The target was a DUF3828 domain-containing protein.

Target sequence: MVRKTVAAGVLFLIFACTEQEKRNAKSEVTDTETTTQNDDIANEAREWLMKNITNYFATEELGSLDSFMQKMTTAEYYEYKNDATNVDLEIDGSLTETQFHEKWKNKFDTSKAGIGTGFLISGQDWDKIEFEKCDLISTTEKGFLFDVILKDETFQSKYPSKILVVHLGDGYKIADVIGEH

Starting binder sequence: NELSEMEKAFARRELRRLVLRMLRVLYQLLRAAEKNGDEEGVEKVEEEIEELLEFYREGMEEIEEA

The predicted pose of the binder on its target:
Amino acid sequence: MVRKTVAAGVLFLIFACTEQEKRNAKSEVTDTETTTQNDDIANEAREWLMKNITNYFATEELGSLDSFMQKMTTAEYYEYKNDATNVDLEIDGSLTETQFHEKWKNKFDTSKAGIGTGFLISGQDWDKIEFEKCDLISTTEKGFLFDVILKDETFQSKYPSKILVVHLGDGYKIADVIGEH
Amino acid sequence: NELSEMEKAFARRELRRLVLRMLRVLYQLLRAAEKNGDEEGVEKVEEEIEELLEFYREGMEEIEEA
């Protein structure tokens, strides 16, 4: 029922775009300006993402990494990823795998959470992390999805993921990191 | 003899791996103590984090001097 309502809404928006195309001369200029504005915003999000991830891994003080993560992610993703990392630790506040999936199944694809892995890279160790790739895959209502490859230049390890960046109030936040295990 | 730059890189990676694993456990305990309003637990975990970070700094200095 909800999915059918969303589909109807999407179709309505498509019809509106089609009607705007009938006004070719102004529609073309408007579409060009809209596409340029979206490209500028997506590029801003990409630059923000690259700067913040680079700074995160360049930080010499390991004690500041958690606050860095909290600052650069949405509060919901911060909690979700910490829950995922700590699944089955059997310490205060940690979840079993079943509890983790039940808690988050309606908000994230928990099969791609990276249970037991670190933020942004699967390992808990690195020396020198740089970007090999950071390409926009799509722009949606949920935000900007980037195809990312991080590389440890010292050890030649590669960490592919898809990273969702959202615009929130006064800046950008990582809302999801969808990695390989 | 002195360690090569690559040997130091491996030593730094091993030290960082150990410390980061321990930090993640301590940060989870800290978040749990904060959520429960356990002020004594928060102070205890914060002290343990500070001790761990000092251990890390001392280890990194030792690797540099090797």
């Amino acid at each position: 029922m909800v999915r059918k309502t969303v589909a109807a809404g999407v179709l309505f928006l498509i019809f509106a775009c089609t009607e705007q195309e009938k006004r070719n001369a102004k529609s073309e200029v408007t579409d060009t300006e809209t596409t340029t504005q979206n490209d500028d915003i997506a590029n801003e999000a990409r630059e923000w993402l690259m700067k913040n991830i680079t700074n995160y891994f360049a930080t010499e003080e390991l004690g500041s990494l958690d606050s860095f993560m909290q600052k650069m992610t949405t509060a919901e993703y911060y909690e979700y990823k910490n829950d995922a990392t700590n699944v089955d630790l059997e310490i205060d506040g940690s979840l079993t795998e079943t509890q983790f999936h039940e808690k988050w199944k309606n908000k994230f694809d928990t099969s791609k959470a990276g249970i037991g892995t670190g933020f942004l890279i699967s390992g808990q160790d690195w020396d020198k992390i740089e970007f090999e790739k950071c390409d926009l895959i799509s722009t949606t209502e949920k935000g900007f999805l980037f195809d990312v490859i991080l590389k440890d230049e010292t050890f030649q390890s590669k960490y592919p993921s898809k990273i969702l960046v959202v615009h929130l109030g006064d800046g950008y936040k990582i809302a999801d990191v969808i990695g390989e295990h | 003899n002195e360690l090569s730059e690559m040997e130091k890189a491996f030593a730094r990676r091993e030290l960082r791996r150990l410390v980061l694993r321990m930090l993640r456990v301590l940060y989870q305990l800290l978040r749990a103590a904060e959520k429960n309003g356990d002020e004594e637990g928060v102070e205890k975990v914060e002290e343990e984090i500070e001790e761990l970070l000092e251990f890390y700094r001392e280890g990194m200095e030792e690797i540099e001097e090797a």

All structures and binding effects described here were computed, and none was measured.

## Mutant 1

The starting minibinder received p.Gln28Leu in helix 1, with p.Tyr56His and p.Glu64Lys in helix 2. Gln28 had touched target Asn86, Ile91 and Gly93, hydrogen bonding to Asn86 and the backbone of Asp92 and Gly93. Tyr56 had rested on target Leu62, while Glu64 had no lasting contact.

The mutant was predicted to bind better and became the working design. Leu28 lay against target Asn86 and Ile91 without the hydrogen bonds, His56 still met Leu62, and Lys64 stayed free. Binder Leu29 and Arg31 lost their contacts. Leucine may have suited the nonpolar surface of target Ile91, but no single mutation could be credited.

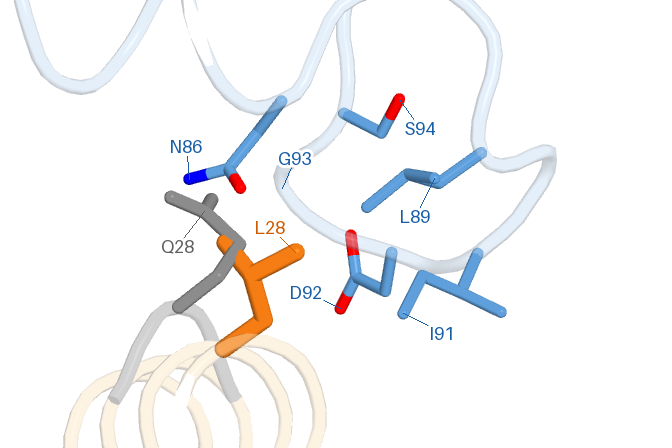
The p.Gln28Leu site near target Asn86, Ile91 and Gly93, with the old side chain gray, the new one orange and target residues blue. Here and below, any dashes link polar atoms that lie close in one sampled model; some don't hold up in repeat predictions, and the text doesn't count them.

## Mutant 2

In helix 1, p.Arg16Lys replaced an arginine that touched target Leu62 and Trp126 and hydrogen bonded to the Trp126 backbone.

Predicted binding was essentially unchanged, so Arg16 stayed. Lysine reproduced these interactions, suggesting that either long, positive side chain could serve.

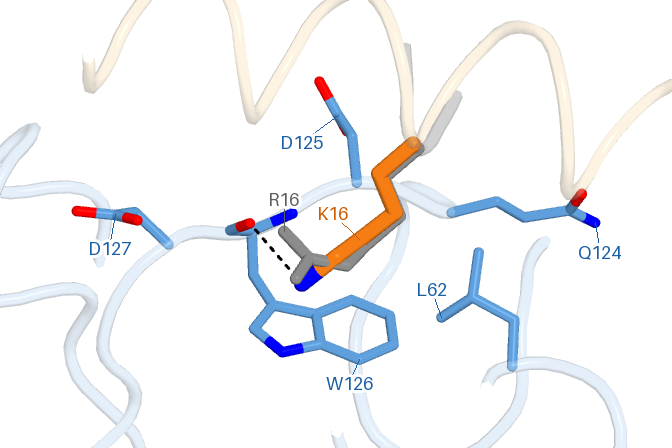
The p.Arg16Lys site beside target Leu62 and Trp126.

## Mutant 3

The mutation p.Phe10Val shrank a helix 1 residue that only grazed target Phe155.

This mutant was predicted to bind about as well as the working design and was set aside. Valine settled against Phe155, and binder Leu20 reached target Leu65, but the added contacts brought no evident benefit.

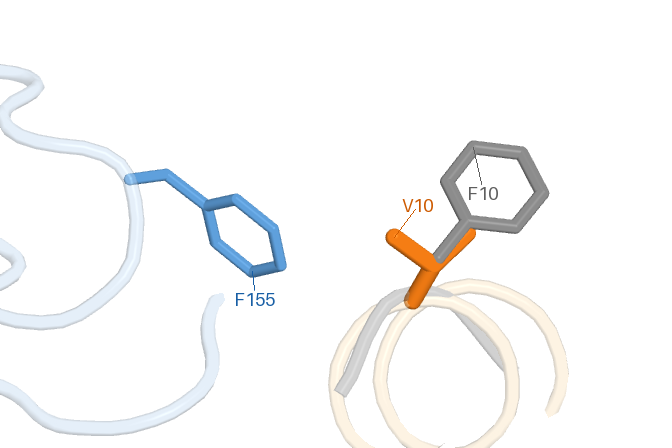
The p.Phe10Val site next to target Phe155.

## Mutant 4

Further along helix 1, p.Arg24Asn replaced an arginine lying against Thr85 and Asn86 in a target helix.

With asparagine, the binder was predicted to bind better, and the mutation joined the working design. Asn24 hydrogen bonded to target Asn86, while binder Arg17 gained contact with target Gln124. A short amide, able to donate and accept hydrogen bonds, probably matched this polar patch better than a long, charged chain.

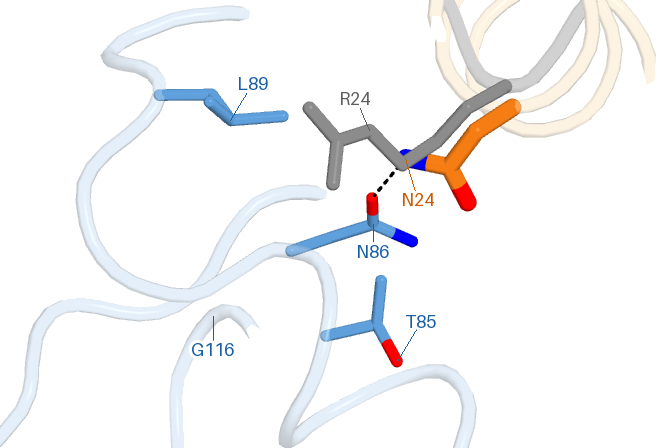
The p.Arg24Asn site with target Thr85 and Asn86.

## Mutant 5

The mutation p.Glu34Gln removed a negative charge from a helix 1 position with no persistent target contact.

It made no appreciable difference to predicted binding and was not kept. Glutamine also found no partner, so the position probably lay too far from the target to matter.

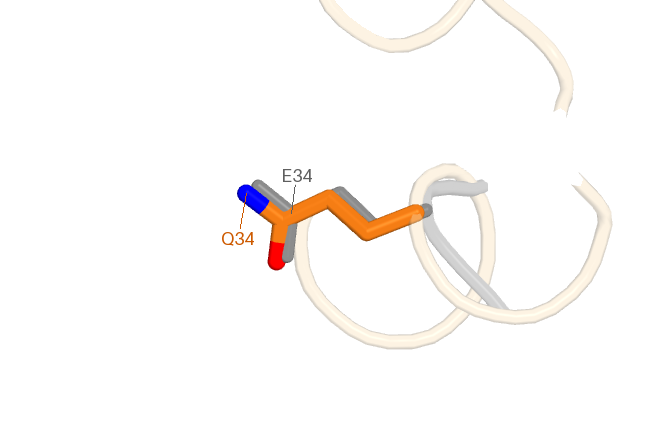
The p.Glu34Gln site, with no target residue near enough to draw.

## Mutant 6

With p.Ala9Leu, a larger side chain replaced a helix 1 alanine that brushed target Asp127, Thr154 and Phe155.

The mutant was predicted to bind worse, and Ala9 remained. Leu9 pressed against Thr154 and Phe155, and binder Phe10 also met Phe155. However, binder Arg12 lost its salt bridge to target Asp127, while binder Met6 and Arg13 lost target Phe155 and Trp126, respectively. The extra bulk seemingly displaced more useful interactions.

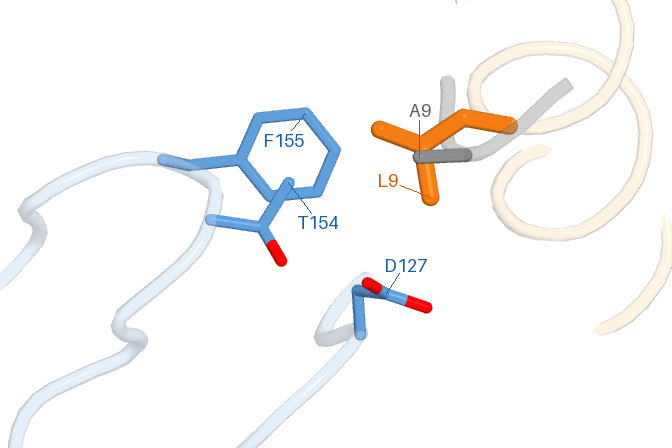
The p.Ala9Leu site facing target Asp127, Thr154 and Phe155.

## Mutant 7

Here p.Ala9Leu was combined with p.Leu23Pro and p.Leu28Phe, all in helix 1. Ala9 had skimmed target Asp127, Thr154 and Phe155, Leu23 had touched target Leu62, and Leu28 had nestled against target Asn86, Ile91, Gly93 and Ser94.

Predicted to bind far worse, the combination was discarded. No reliable bound arrangement emerged, leaving its contacts unknown. Proline lacks the backbone amide hydrogen that helices rely on and was a plausible cause, although its effect was not isolated.

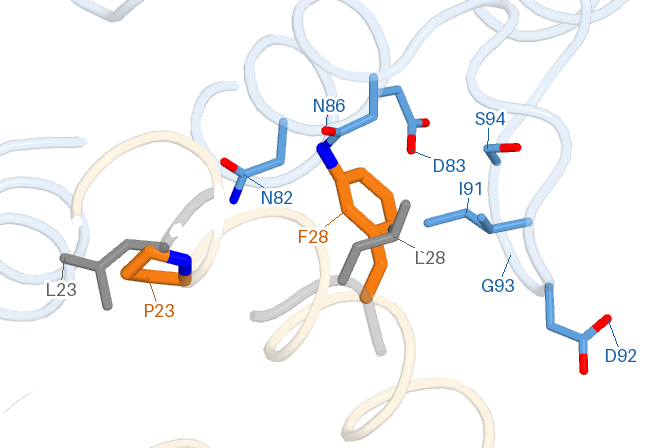
The p.Leu28Phe and p.Leu23Pro sites, with target residues including Asn86 and Ile91.

## Mutant 8

Helix 1 next received p.Arg13Phe, p.Val19Tyr and p.Leu23Ile. Arg13 had lain against target Asp125, Trp126 and Phe155, while Val19 and Leu23 had both touched target Leu62.

This mutant was predicted to bind far worse, so the working design stood. Phe13 kept the arginine's partners, and Tyr19 touched target Leu62 while hydrogen bonding to the backbone of Leu62 and Gly63. Yet binder Ile23 and Leu20 no longer reached Leu62, and binder Met6 and Arg17 lost target Phe155 and Gln124. Looser packing around Leu62 and the loss of positive charge near Asp125 may both have contributed.

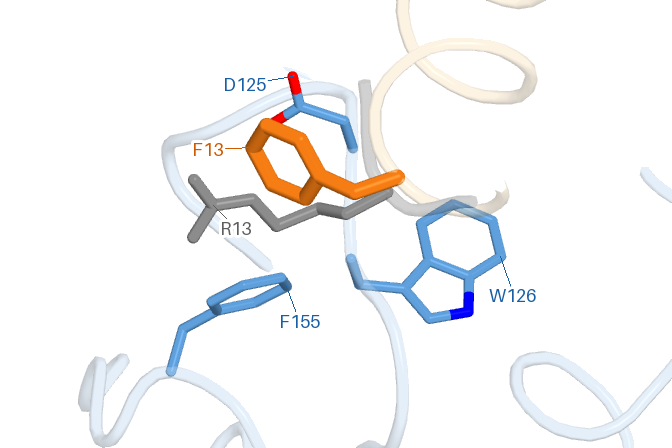
The p.Arg13Phe site among target Asp125, Trp126 and Phe155.

## Mutant 9

The mutation p.Asn24Leu exchanged the helix 1 amide that hydrogen bonded to target Asn86 for a similarly sized nonpolar group.

The leucine version was predicted to bind worse, and Asn24 was retained. Leu24 touched target Thr85 instead, and binder Arg17 lost target Gln124. Binder Arg31 gained a salt bridge to target Asp66 and a hydrogen bond to target Tyr78, but these apparently could not make up for the missing amide.

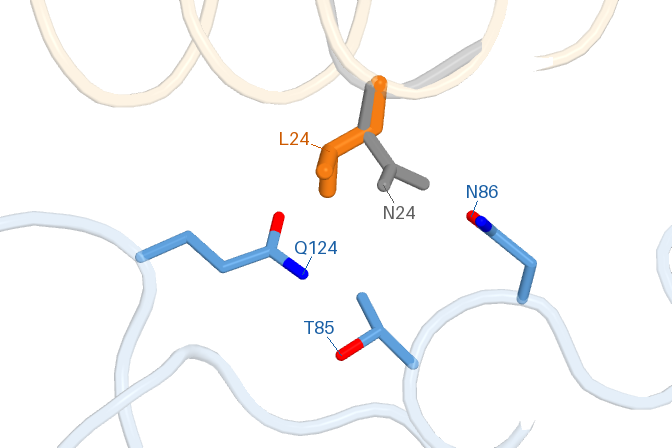
The p.Asn24Leu site near target Thr85, Asn86 and Gln124.

## Mutant 10

Late in helix 1, p.Ala32Val enlarged an alanine resting on Asp92 in a target loop.

Predicted binding stayed level, and the working design kept alanine. Valine held the same contact, while binder Phe10 and Arg31 met target Phe155 and Asn82. The site seemed to have room for branching without rewarding it.

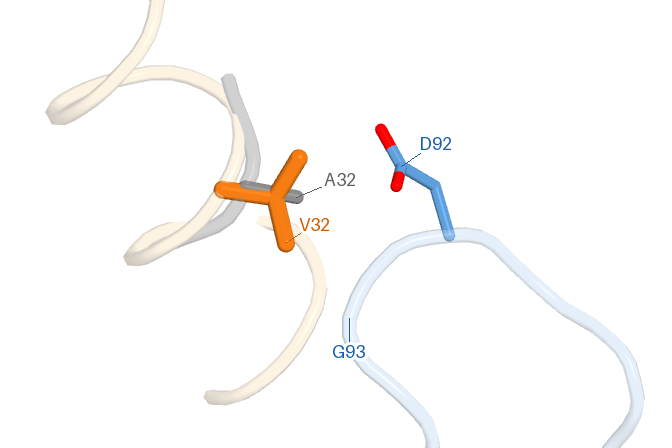
The p.Ala32Val site beside target Asp92 and Gly93.

## Mutant 11

Near the start of helix 1, p.Met6His replaced a methionine that leaned on target Phe155.

The mutant was predicted to bind neither better nor worse and was not adopted. His6 still touched Phe155, now joined by binder Phe10. The histidine ring probably offered a comparable packing surface.

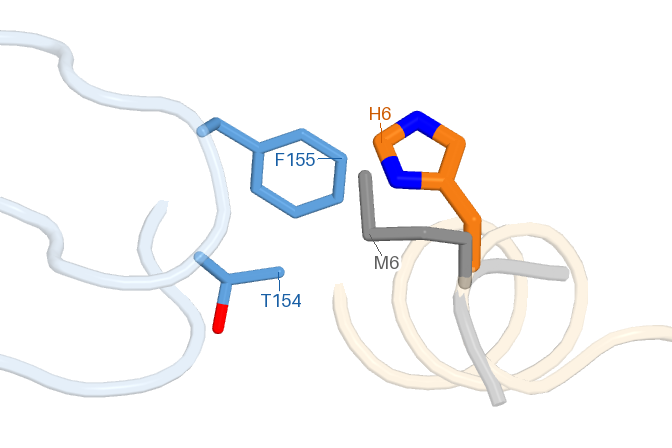
The p.Met6His site with target Thr154 and Phe155.

## Mutant 12

The mutation p.Leu29Met put a more flexible chain at a helix 1 position touching target Ile91.

Little changed in predicted binding, so Leu29 stayed. Methionine only grazed Ile91, and binder Leu20 lost target Trp126, suggesting that neither contact was decisive.

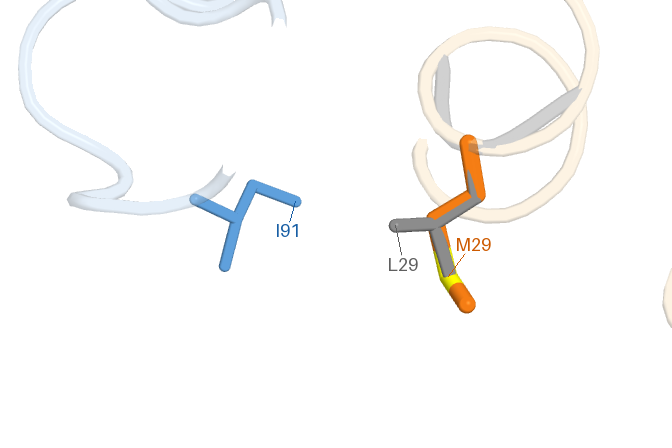
The p.Leu29Met site near target Ile91, with the old binder overlaid on the new pose.

## Mutant 13

This mutant combined p.Arg17Glu, p.Asn24Leu and p.Leu29Phe in helix 1. Arg17 had touched target Gln124 and Asp125, Asn24 had hydrogen bonded to target Asn86, and Leu29 had met target Ile91.

It was predicted to bind worse and was dropped. Glu17 placed a negative charge against target Asp125, Leu24 shifted to target Thr85, and Phe29 kept Ile91, while binder Ala32 lost target Asp92. Charge repulsion may have contributed, but p.Asn24Leu had already been unfavorable alone.

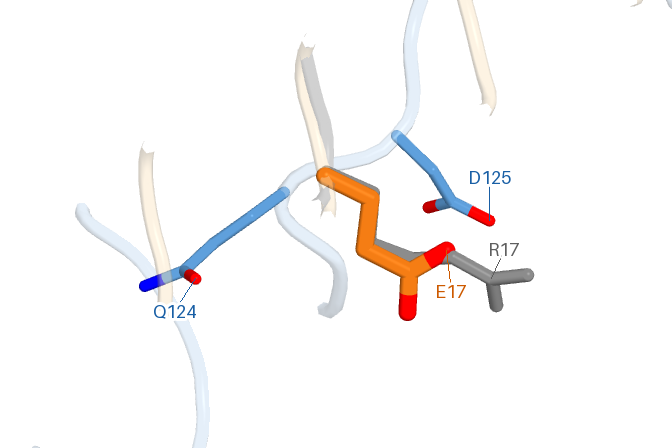
The p.Arg17Glu site near target Gln124 and Asp125, with the old binder overlaid on the new pose.

## Mutant 14

On its own, p.Leu23Ile moved the branch point of a helix 1 side chain that touched target Leu62.

The resulting binder was predicted to bind worse, so Leu23 remained. Isoleucine made no lasting target contact, and binder Arg17 lost target Gln124. Although similarly hydrophobic, isoleucine branches nearer the backbone, which probably spoiled the fit against Leu62.

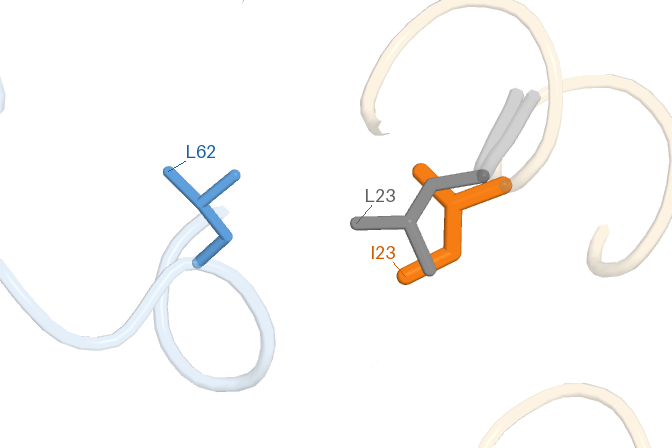
The p.Leu23Ile site opposite target Leu62.

## Mutant 15

The mutations p.Phe10Ala, p.Arg13Lys and p.Tyr27Arg entered helix 1 together. Phe10 had brushed target Phe155, Arg13 had touched target Asp125, Trp126 and Phe155, and Tyr27 had rested on target Asp66.

Binding was predicted to be similar, and none was carried forward. Ala10 met Phe155, Lys13 kept the arginine's partners, and Arg27 formed a salt bridge with Asp66, while binder Arg17 lost target Gln124. The individual effects may have been small or may have cancelled.

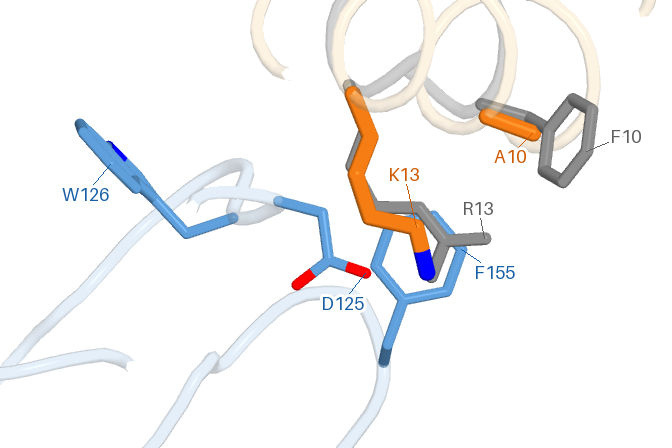
The p.Arg13Lys and p.Phe10Ala sites with target Asp125, Trp126 and Phe155.

## Mutant 16

With p.Tyr27Lys, a positive side chain replaced the helix 1 tyrosine lying against target Asp66.

The mutant was predicted to bind much like the working design, which kept Tyr27. Lysine added a salt bridge to Asp66 and a hydrogen bond to target Asn82, and binder Phe10 met target Phe155. The cost of stripping water from charged groups may have offset these gains.

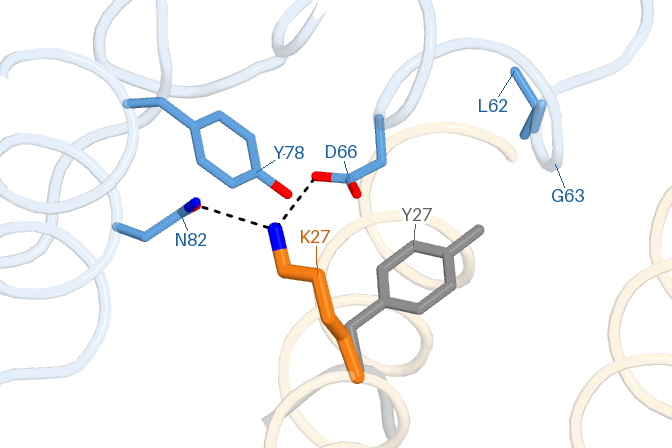
The p.Tyr27Lys site near target Asp66, Tyr78 and Asn82.

## The final design

Mutant 4 was the best overall, carrying p.Arg24Asn, p.Gln28Leu, p.Tyr56His and p.Glu64Lys. It was predicted to bind far better than the starting binder, with a confidently modelled interface.

Final binder sequence: NELSEMEKAFARRELRRLVLRMLNVLYLLLRAAEKNGDEEGVEKVEEEIEELLEFHREGMEEIKEA

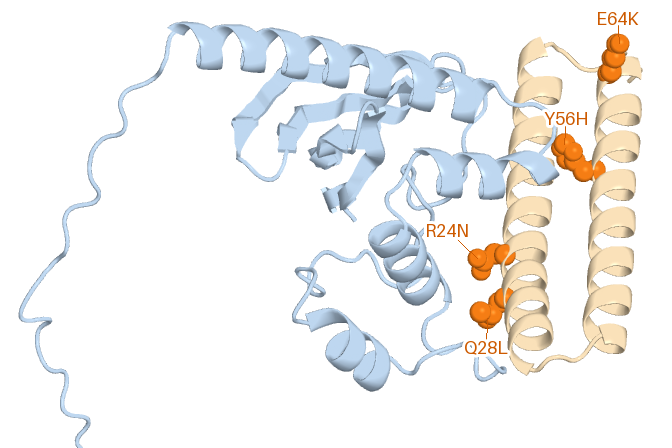
The final complex, with the target pale blue, the binder pale orange and side chains that differ from the start as orange spheres.

The predictions favored a largely nonpolar cluster around target Leu62, formed by binder Val19, Leu20, Leu23, Leu53 and His56, with leucine preferred to isoleucine at 23. They also favored a short amide at binder position 24, hydrogen bonded to target Asn86. Binder Leu28, Leu29 and Ala32 covered the target loop around Ile91 and Asp92, although Leu28 was never tested alone.

Binder Arg12, Arg13, Arg16 and Arg17 supplied long, positive side chains along the acidic target loop from Gln124 to Asp127, and lysine served about equally well at 16. Binder positions 6, 10, 27, 29, 32 and 34 tolerated the single mutations tried.

The predictions argued against bulk at binder position 9 and leucine at 24. Less certainly, because they appeared only in combinations, proline within helix 1, an aromatic ring at 13 or 19 and a negative charge at 17 were also disfavored. Extra salt bridges alone did not ensure better predicted binding.